# Side-chain substitutions in a minibinder against the regulatory protein RecX

The site on the regulatory protein RecX posed a problem of mixed chemistry. Its helices and loops placed flexible, positively charged side chains beside nonpolar surfaces and exposed backbone groups, so a binder had to cover the greasy parts without leaving polar atoms unpaired. The starting design was a helical minibinder of 66 residues.

Target sequence: MDTSKTYTVDEAKRKLEHYCAYQERCHKEVRQKLRDMGMIPEVIDHITVHLIEHNFLNEERFAKAFVRGKFRMKKWGKNRLVRELKFRAISKYSMDVALKEIDLDDYEQTLDDLVQKRIAQVKEPNVYKKKKKVADYLLYRGWESALVYDKINAYLK

Starting binder sequence: MRELSEEEKKKIEKLKKFLEKAPGFSEEEKELIVEFYETNERPLQNLEYQLKNPEEFYKFFKEMFE

A model of the two together, with the target as the first chain:
Amino acid sequence: MDTSKTYTVDEAKRKLEHYCAYQERCHKEVRQKLRDMGMIPEVIDHITVHLIEHNFLNEERFAKAFVRGKFRMKKWGKNRLVRELKFRAISKYSMDVALKEIDLDDYEQTLDDLVQKRIAQVKEPNVYKKKKKVADYLLYRGWESALVYDKINAYLK
Amino acid sequence: MRELSEEEKKKIEKLKKFLEKAPGFSEEEKELIVEFYETNERPLQNLEYQLKNPEEFYKFFKEMFE
Repeated sequence: MDTSKTYTVDEAKRKLEHYCAYQERCHKEVRQKLRDMGMIPEVIDHITVHLIEHNFLNEERFAKAFVRGKFRMKKWGKNRLVRELKFRAISKYSMDVALKEIDLDDYEQTLDDLVQKRIAQVKEPNVYKKKKKVADYLLYRGWESALVYDKINAYLK
Repeated sequence: MRELSEEEKKKIEKLKKFLEKAPGFSEEEKELIVEFYETNERPLQNLEYQLKNPEEFYKFFKEMFE
């Protein structure tokens, strides 16, 4: 446990190179890691520029990997993806580029599959309460309201 | 859509062998992990480094599935 260790600038630089090489990182988490290591803002900026210049850190690359992973693994819709990327201080440009990586047919098919699966799982005899339970689940995961209700209404009277 | 190079295919095979012995992931989750690396070039390039530190590998995908 290195809670008391002091890092030189060169040590911090090398540690952050490995941190970024291990997986894609956003700027926010890189800056926080450096703060946790005791670096002051001027040094954090210097190391961050170094990481960007040497392609260890790339906001667009992070955003694309995040969107691909969360869409496939968590089945998040675009509203949730945007909210999560904004929380990580990702620029609108990088978000827009990353969201374009989602194939439109895959997006519609994933929502359709989720709606059918959730309808089968929810045990609710009242059709309006059932629609609400299914919708709330999908809205929480970031699927667009209009798309969600269109799909639900196609399957439930 | 991207075609994997022979070097990249070898890395995918190493990943699959690692996952055969990995506790805590279902077969479905293992398939999604493989897909993640097949569709994300930079993570695949870094795979061997990631597997040397399996604790962080597990943490990353557990969080990705959560």

All structures and binding outcomes were computed, and none was tested by experiment. Each candidate was compared with its parent, the best design up to that point.

## Candidate 1: R42Y

In the binder's third helix, Arg42 lay against target Glu24 and Arg61, close to the latter's positive charge, and hydrogen-bonded to the backbone of target Asn55. With tyrosine in its place, computed binding went up sharply. Tyr42 hydrogen-bonded to the backbones of target Cys20 and Phe56 and rested against Glu24, Phe56 and Arg61. Nearby contacts shifted, with binder Asn40 reaching target Ala65 and binder Pro43 reaching target Glu24. A neutral ring probably relieved charge repulsion while fitting the surface more closely. This candidate became the parent.

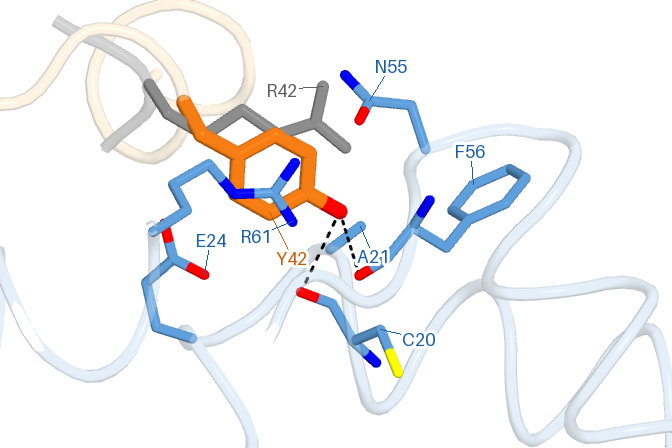
R42Y is shown with the old side chain in gray, the new one in orange and target residues, including Cys20, Phe56 and Arg61, in blue. Dashes in these pictures mark polar contacts in a single prediction; the discussion ignores those that don't recur across predictions.

## Candidate 2: M64F

Met64, in the binder's fourth helix, covered target Gly69, Lys70 and Met73. The phenylalanine variant was predicted to bind worse. Its ring touched the same residues, but binder Tyr42 lost its packing against target Phe56, and binder Asn53 left target Tyr22. A rigid ring may have fitted less easily than flexible methionine, shifting the binder elsewhere.

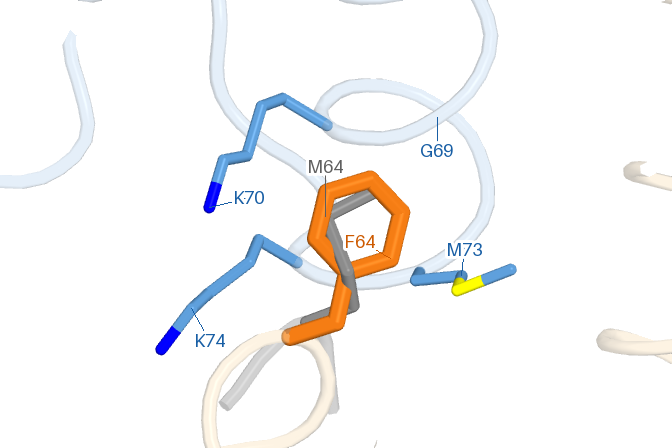
M64F is shown beside target Gly69, Lys70 and Met73.

## Candidate 3: E38K/Y42R/P43L

Binder Glu38 had no persistent partner, Tyr42 bonded to the target backbone at Cys20 and Phe56, and binder Pro43 touched target Glu24. Together, the substitutions were predicted to diminish binding. Lys38 remained unengaged, and Leu43 met target Gln23. Arg42 kept both backbone bonds and formed a salt bridge with target Glu24, but it no longer packed against Phe56 and again approached Arg61. Renewed repulsion was a plausible cost, although it could not be separated from the other changes.

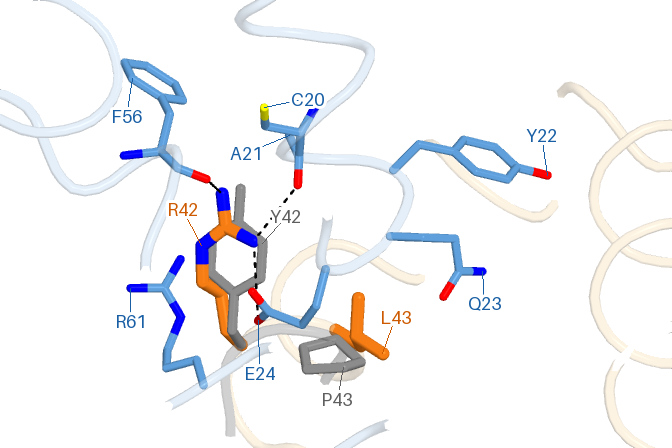
Y42R and P43L are shown with target Cys20, Gln23, Glu24, Phe56 and Arg61.

## Candidate 4: E35S

From the binder's second helix, Glu35 formed a salt bridge with target Arg72. Computed binding dropped steeply when serine replaced it. Ser35 made no lasting target contact, presumably because it had neither the charge nor the length to pair with the arginine.

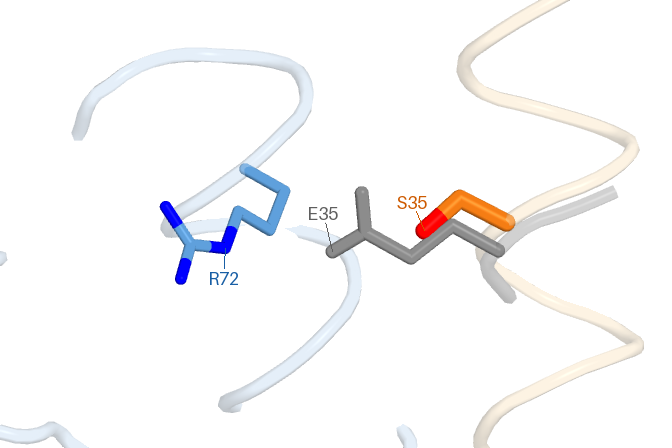
E35S is shown opposite target Arg72.

## Candidate 5: L32R/Y42R/E56D

Binder Leu32 rested on target Arg72 and Met73, binder Tyr42 sat among target Glu24, Phe56 and Arg61, and binder Glu56 grazed target Tyr22. This candidate was predicted to bind much worse. It could not be placed reliably on RecX, so its contacts were unknown. Both new arginines occupied positions that had faced target arginines, which suggested electrostatic repulsion.

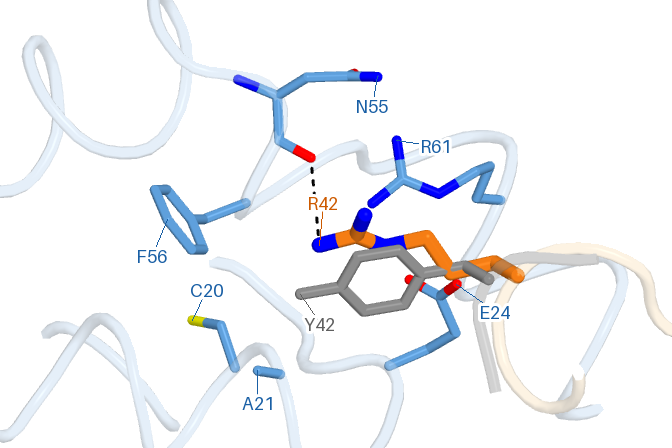
Y42R is shown among target Cys20, Glu24, Asn55, Phe56 and Arg61.

## Candidate 6: L32Y/F57Q/E66R

In the parent, Leu32 contacted target Arg72 and Met73, Phe57 had no stable target partner, and the terminal Glu66 made a backbone hydrogen bond with target Lys74. A large fall in computed binding followed, and no dependable arrangement of the complex emerged. Tyrosine might have crowded the interface, or glutamine might have weakened the binder's own packing, but neither explanation was tested alone.

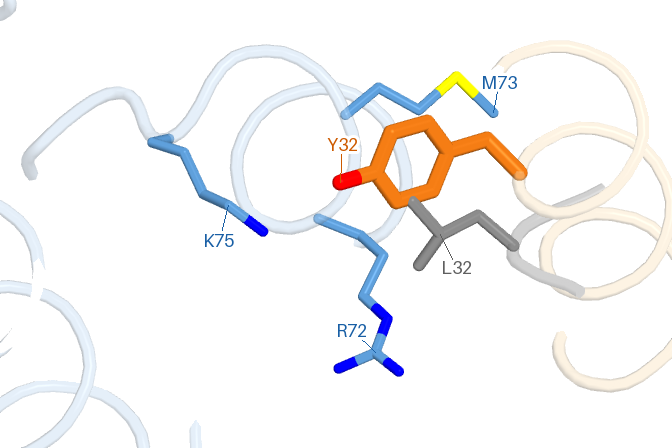
L32Y is shown near target Arg72, Met73 and Lys75.

## Candidate 7: F36T

The ring of binder Phe36, in the second helix, lay over target Gly69 and Met73. Threonine was predicted to diminish binding greatly, and the binder's position became uncertain. Because glycine has no side chain, it leaves a hollow on a helix. Phenylalanine probably filled this hollow in a way that a small, polar residue could not.

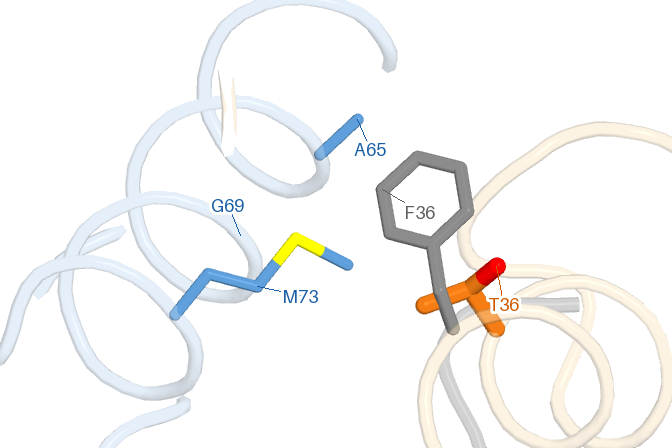
F36T is shown against target Ala65, Gly69 and Met73.

## Candidate 8: E35D/F36A/F57Y

Binder Glu35 paired with target Arg72, binder Phe36 covered target Gly69 and Met73, and binder Phe57 lacked a consistent contact. Computed binding went far down with these substitutions, and no bound geometry could be trusted. Losing the Phe36 ring was a likely contributor, given the threonine result, although the other changes could also have mattered.

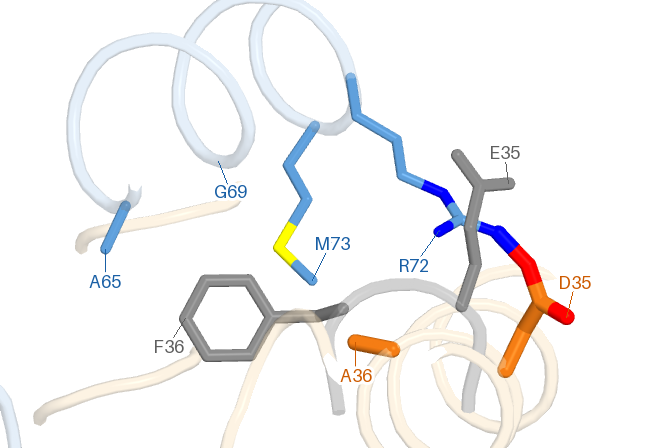
F36A and E35D are shown with target Ala65, Gly69, Arg72 and Met73.

## Candidate 9: Q50E/N53L/F65L

Binder Gln50 and Asn53 both leaned on target Tyr22, with Gln50 also hydrogen-bonding to the backbone of target Ala21, while binder Phe65 touched target Met73. The resulting design was predicted to bind far worse and had no well-defined placement. Burying a carboxylate near a backbone carbonyl and an aromatic ring may have been costly, but there were no reliable contacts to identify the cause.

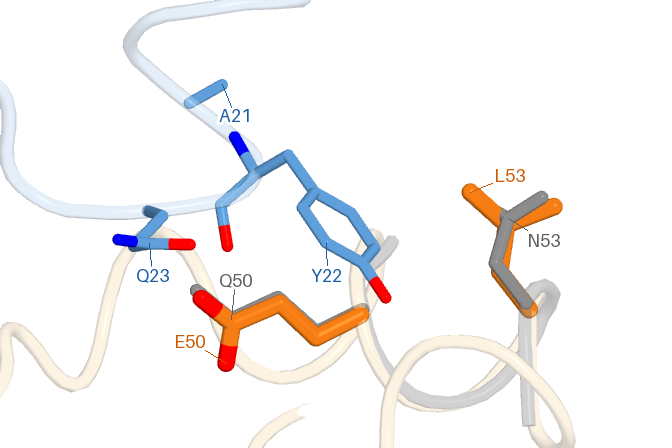
Q50E and N53L are overlaid on the parent's pose near target Ala21, Tyr22 and Gln23.

## Candidate 10: Y49S

Tyr49, in the binder's third helix, hydrogen-bonded to target His18 and nestled against His18, Ala21 and Tyr22. With serine there, computed binding went down. Ser49 only brushed target His18 and Tyr22, and the hydrogen bond disappeared. A hydroxyl apparently did little without the ring that extended its reach and supplied a packing surface.

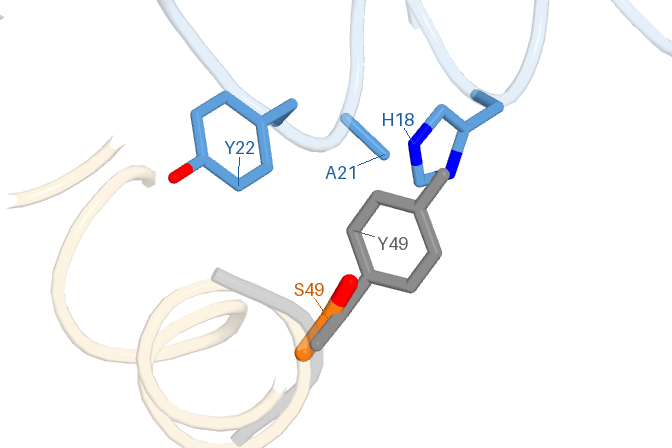
Y49S is shown beside target His18, Ala21 and Tyr22.

## Candidate 11: E35D

This substitution retained the charge of binder Glu35, the salt-bridge partner of target Arg72, on a side chain one methylene shorter. It was predicted to diminish binding. Asp35 held no steady contact with the target, suggesting that the charge needed glutamate's reach.

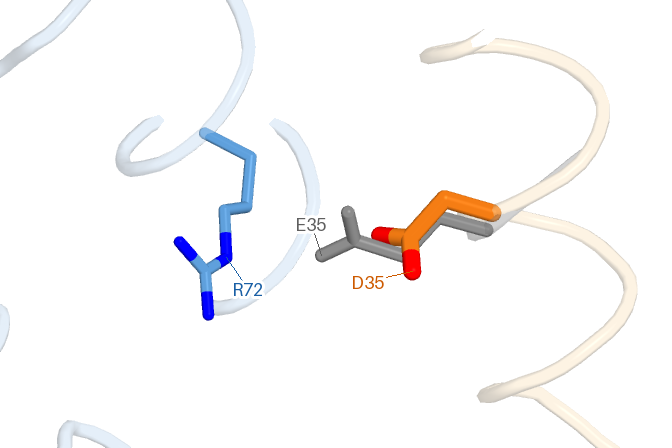
E35D is shown opposite target Arg72.

## Candidate 12: E35Q

Glutamine preserved the length of binder Glu35 while replacing the carboxylate that faced target Arg72 with an amide. The candidate was predicted to bind worse. Gln35 found no lasting partner. Taken with serine and aspartate, this implied that the position required both length and negative charge.

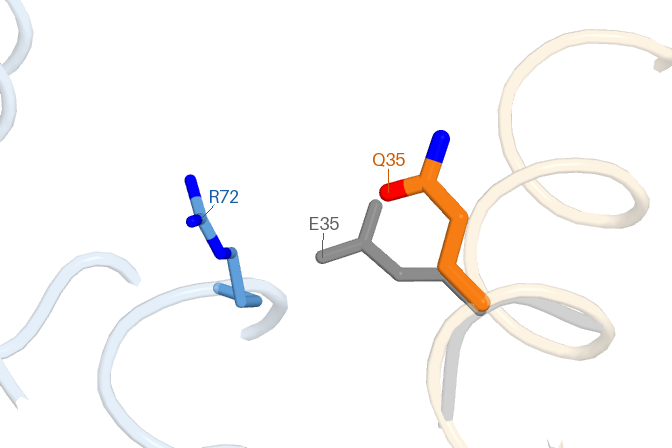
E35Q is shown with target Arg72.

## Candidate 13: L32T

Leu32, in the binder's second helix, spanned target Arg72 and Met73. Threonine sent computed binding down markedly. Thr32 retained only Met73, while binder Tyr42 lost its packing against target Phe56 and binder Gln50 lost its bond to target Ala21. The shorter, more polar side chain probably covered this nonpolar patch poorly, and its β-branching may have strained the helix.

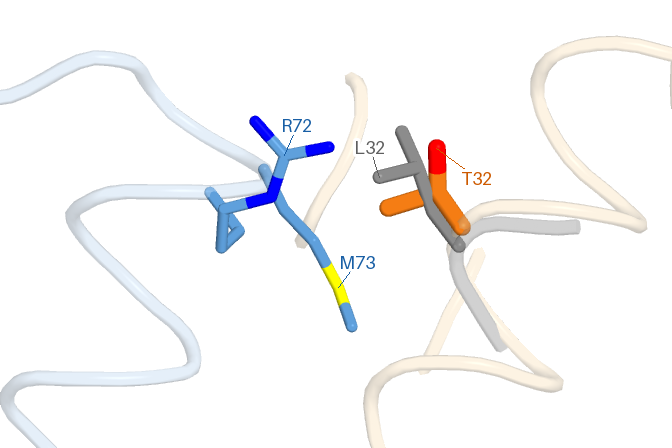
L32T is shown next to target Arg72 and Met73.

## Candidate 14: L32K/F36H/Y49F

Binder Leu32 and Phe36 shared target Met73 and also touched Arg72 and Gly69, respectively, while binder Tyr49 hydrogen-bonded to target His18. The combination was predicted to diminish binding severely, and it left the complex without a reliable geometry. Charge and polarity around Met73 were plausible causes. Phenylalanine also lacked the hydroxyl for the His18 bond, but that effect was not isolated.

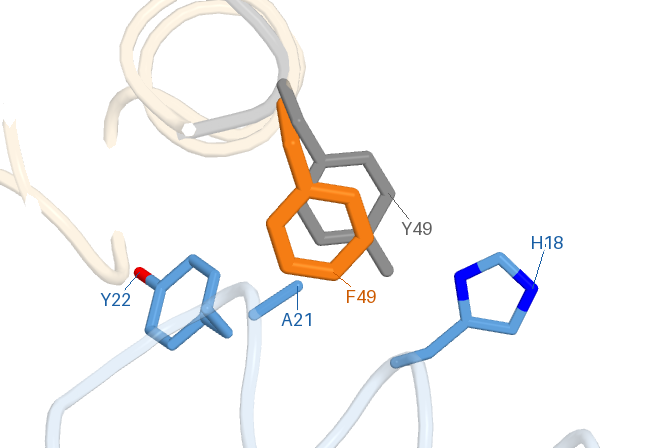
Y49F is overlaid on the parent's pose beside target His18, Ala21 and Tyr22.

## Candidate 15: E28K/T39M/Q50V

In the parent, which still carried only R42Y, Glu28 had no regular target contact, Thr39 made a backbone hydrogen bond with target Arg68, and Gln50 engaged target Ala21 and Tyr22. The substitutions were predicted to boost binding strongly. Lys28 remained unengaged, whereas Met39 kept the backbone bond and also lay along target Arg68. Val50 stayed against target Tyr22 without the Ala21 bond, and binder Asn53 lost contact with that ring. Better nonpolar packing may have explained the gain, but no single substitution could be credited. All three were carried into the new parent.

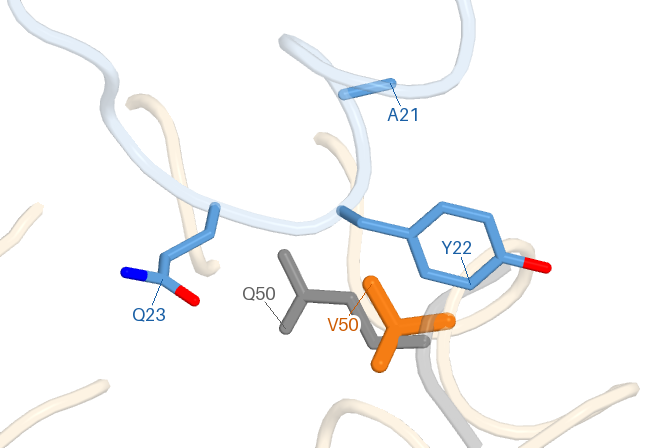
Q50V is shown near target Ala21, Tyr22 and Gln23.

## Candidate 16: Y42R/P43S/F65L

Binder Tyr42 bonded to the backbones of target Cys20 and Phe56, while binder Pro43 and Phe65 touched target Glu24 and Met73, respectively. Computed binding fell far below that of the parent. Arg42 returned to the backbone of target Asn55, close to Arg61, while Ser43 only skimmed target Glu24 and Leu65 still reached target Met73. The reversal of R42Y probably accounted for much of the loss, though the other substitutions may have added to it.

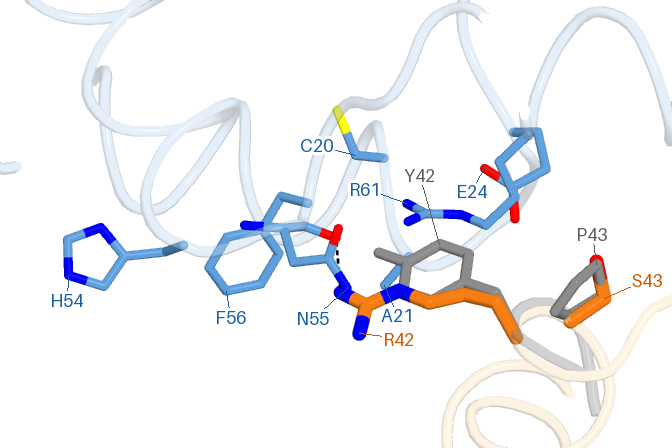
Y42R and P43S are shown with target Cys20, Glu24, Asn55, Phe56 and Arg61.

## Candidate 17: M39Q

Met39, at the end of the binder's second helix, engaged target Arg68 through packing and a backbone hydrogen bond. Computed binding was essentially unchanged with glutamine, and the parent was retained. Gln39 kept only the hydrogen bond, so methionine's extra packing appeared dispensable and was unlikely by itself to explain the gain in candidate 15.

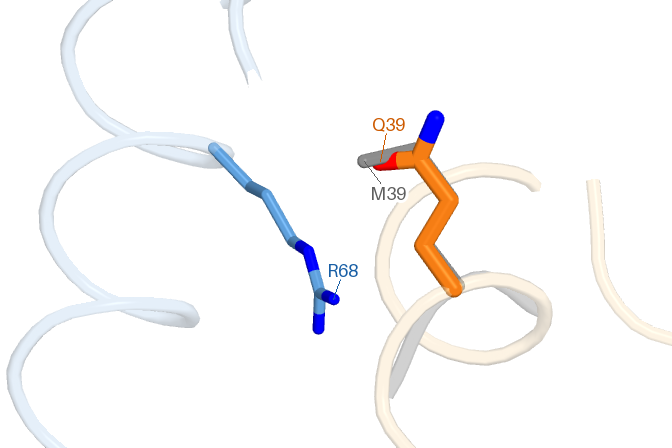
M39Q is shown alongside target Arg68.

## The resulting design: E28K/T39M/R42Y/Q50V

Candidate 15 was the best design overall. It had a confidently modelled interface and was predicted to bind far better than the starting design.

Final binder sequence: MRELSEEEKKKIEKLKKFLEKAPGFSEKEKELIVEFYEMNEYPLQNLEYVLKNPEEFYKFFKEMFE

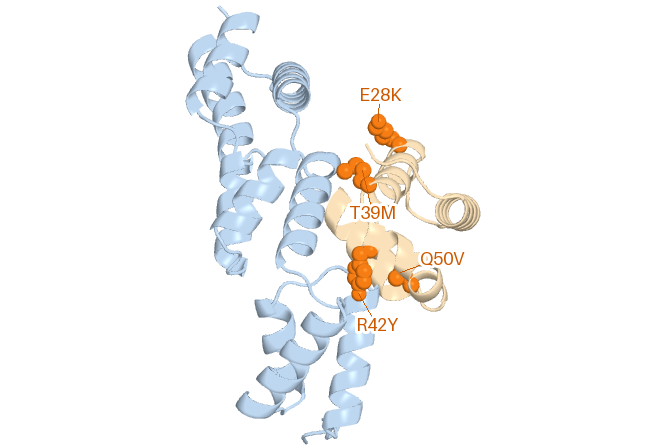
The whole final complex is shown with RecX in pale blue, the binder in pale orange and the side chains of E28K/T39M/R42Y/Q50V as orange spheres.

## What the predictions favored on RecX

On one side of the site, the predictions favored tyrosine at binder position 42, where it bonded to the target backbone at Cys20 and Phe56 without bringing a positive charge to Arg61. They also favored tyrosine at position 49 against target His18, Ala21 and Tyr22. Valine at position 50 suited target Tyr22, although it was only tested in combination.

On the other side, they favored a nonpolar cover for target Gly69 and Met73, formed by binder Leu32, Phe36 and Met64 with Phe61 and Phe65 alongside, and a glutamate at position 35 to reach target Arg72. Position 39 accepted methionine or glutamine. The changes to avoid were arginine at 42, small polar residues at 32, 36 or 49, phenylalanine at 64, and a shortened or neutral side chain at 35.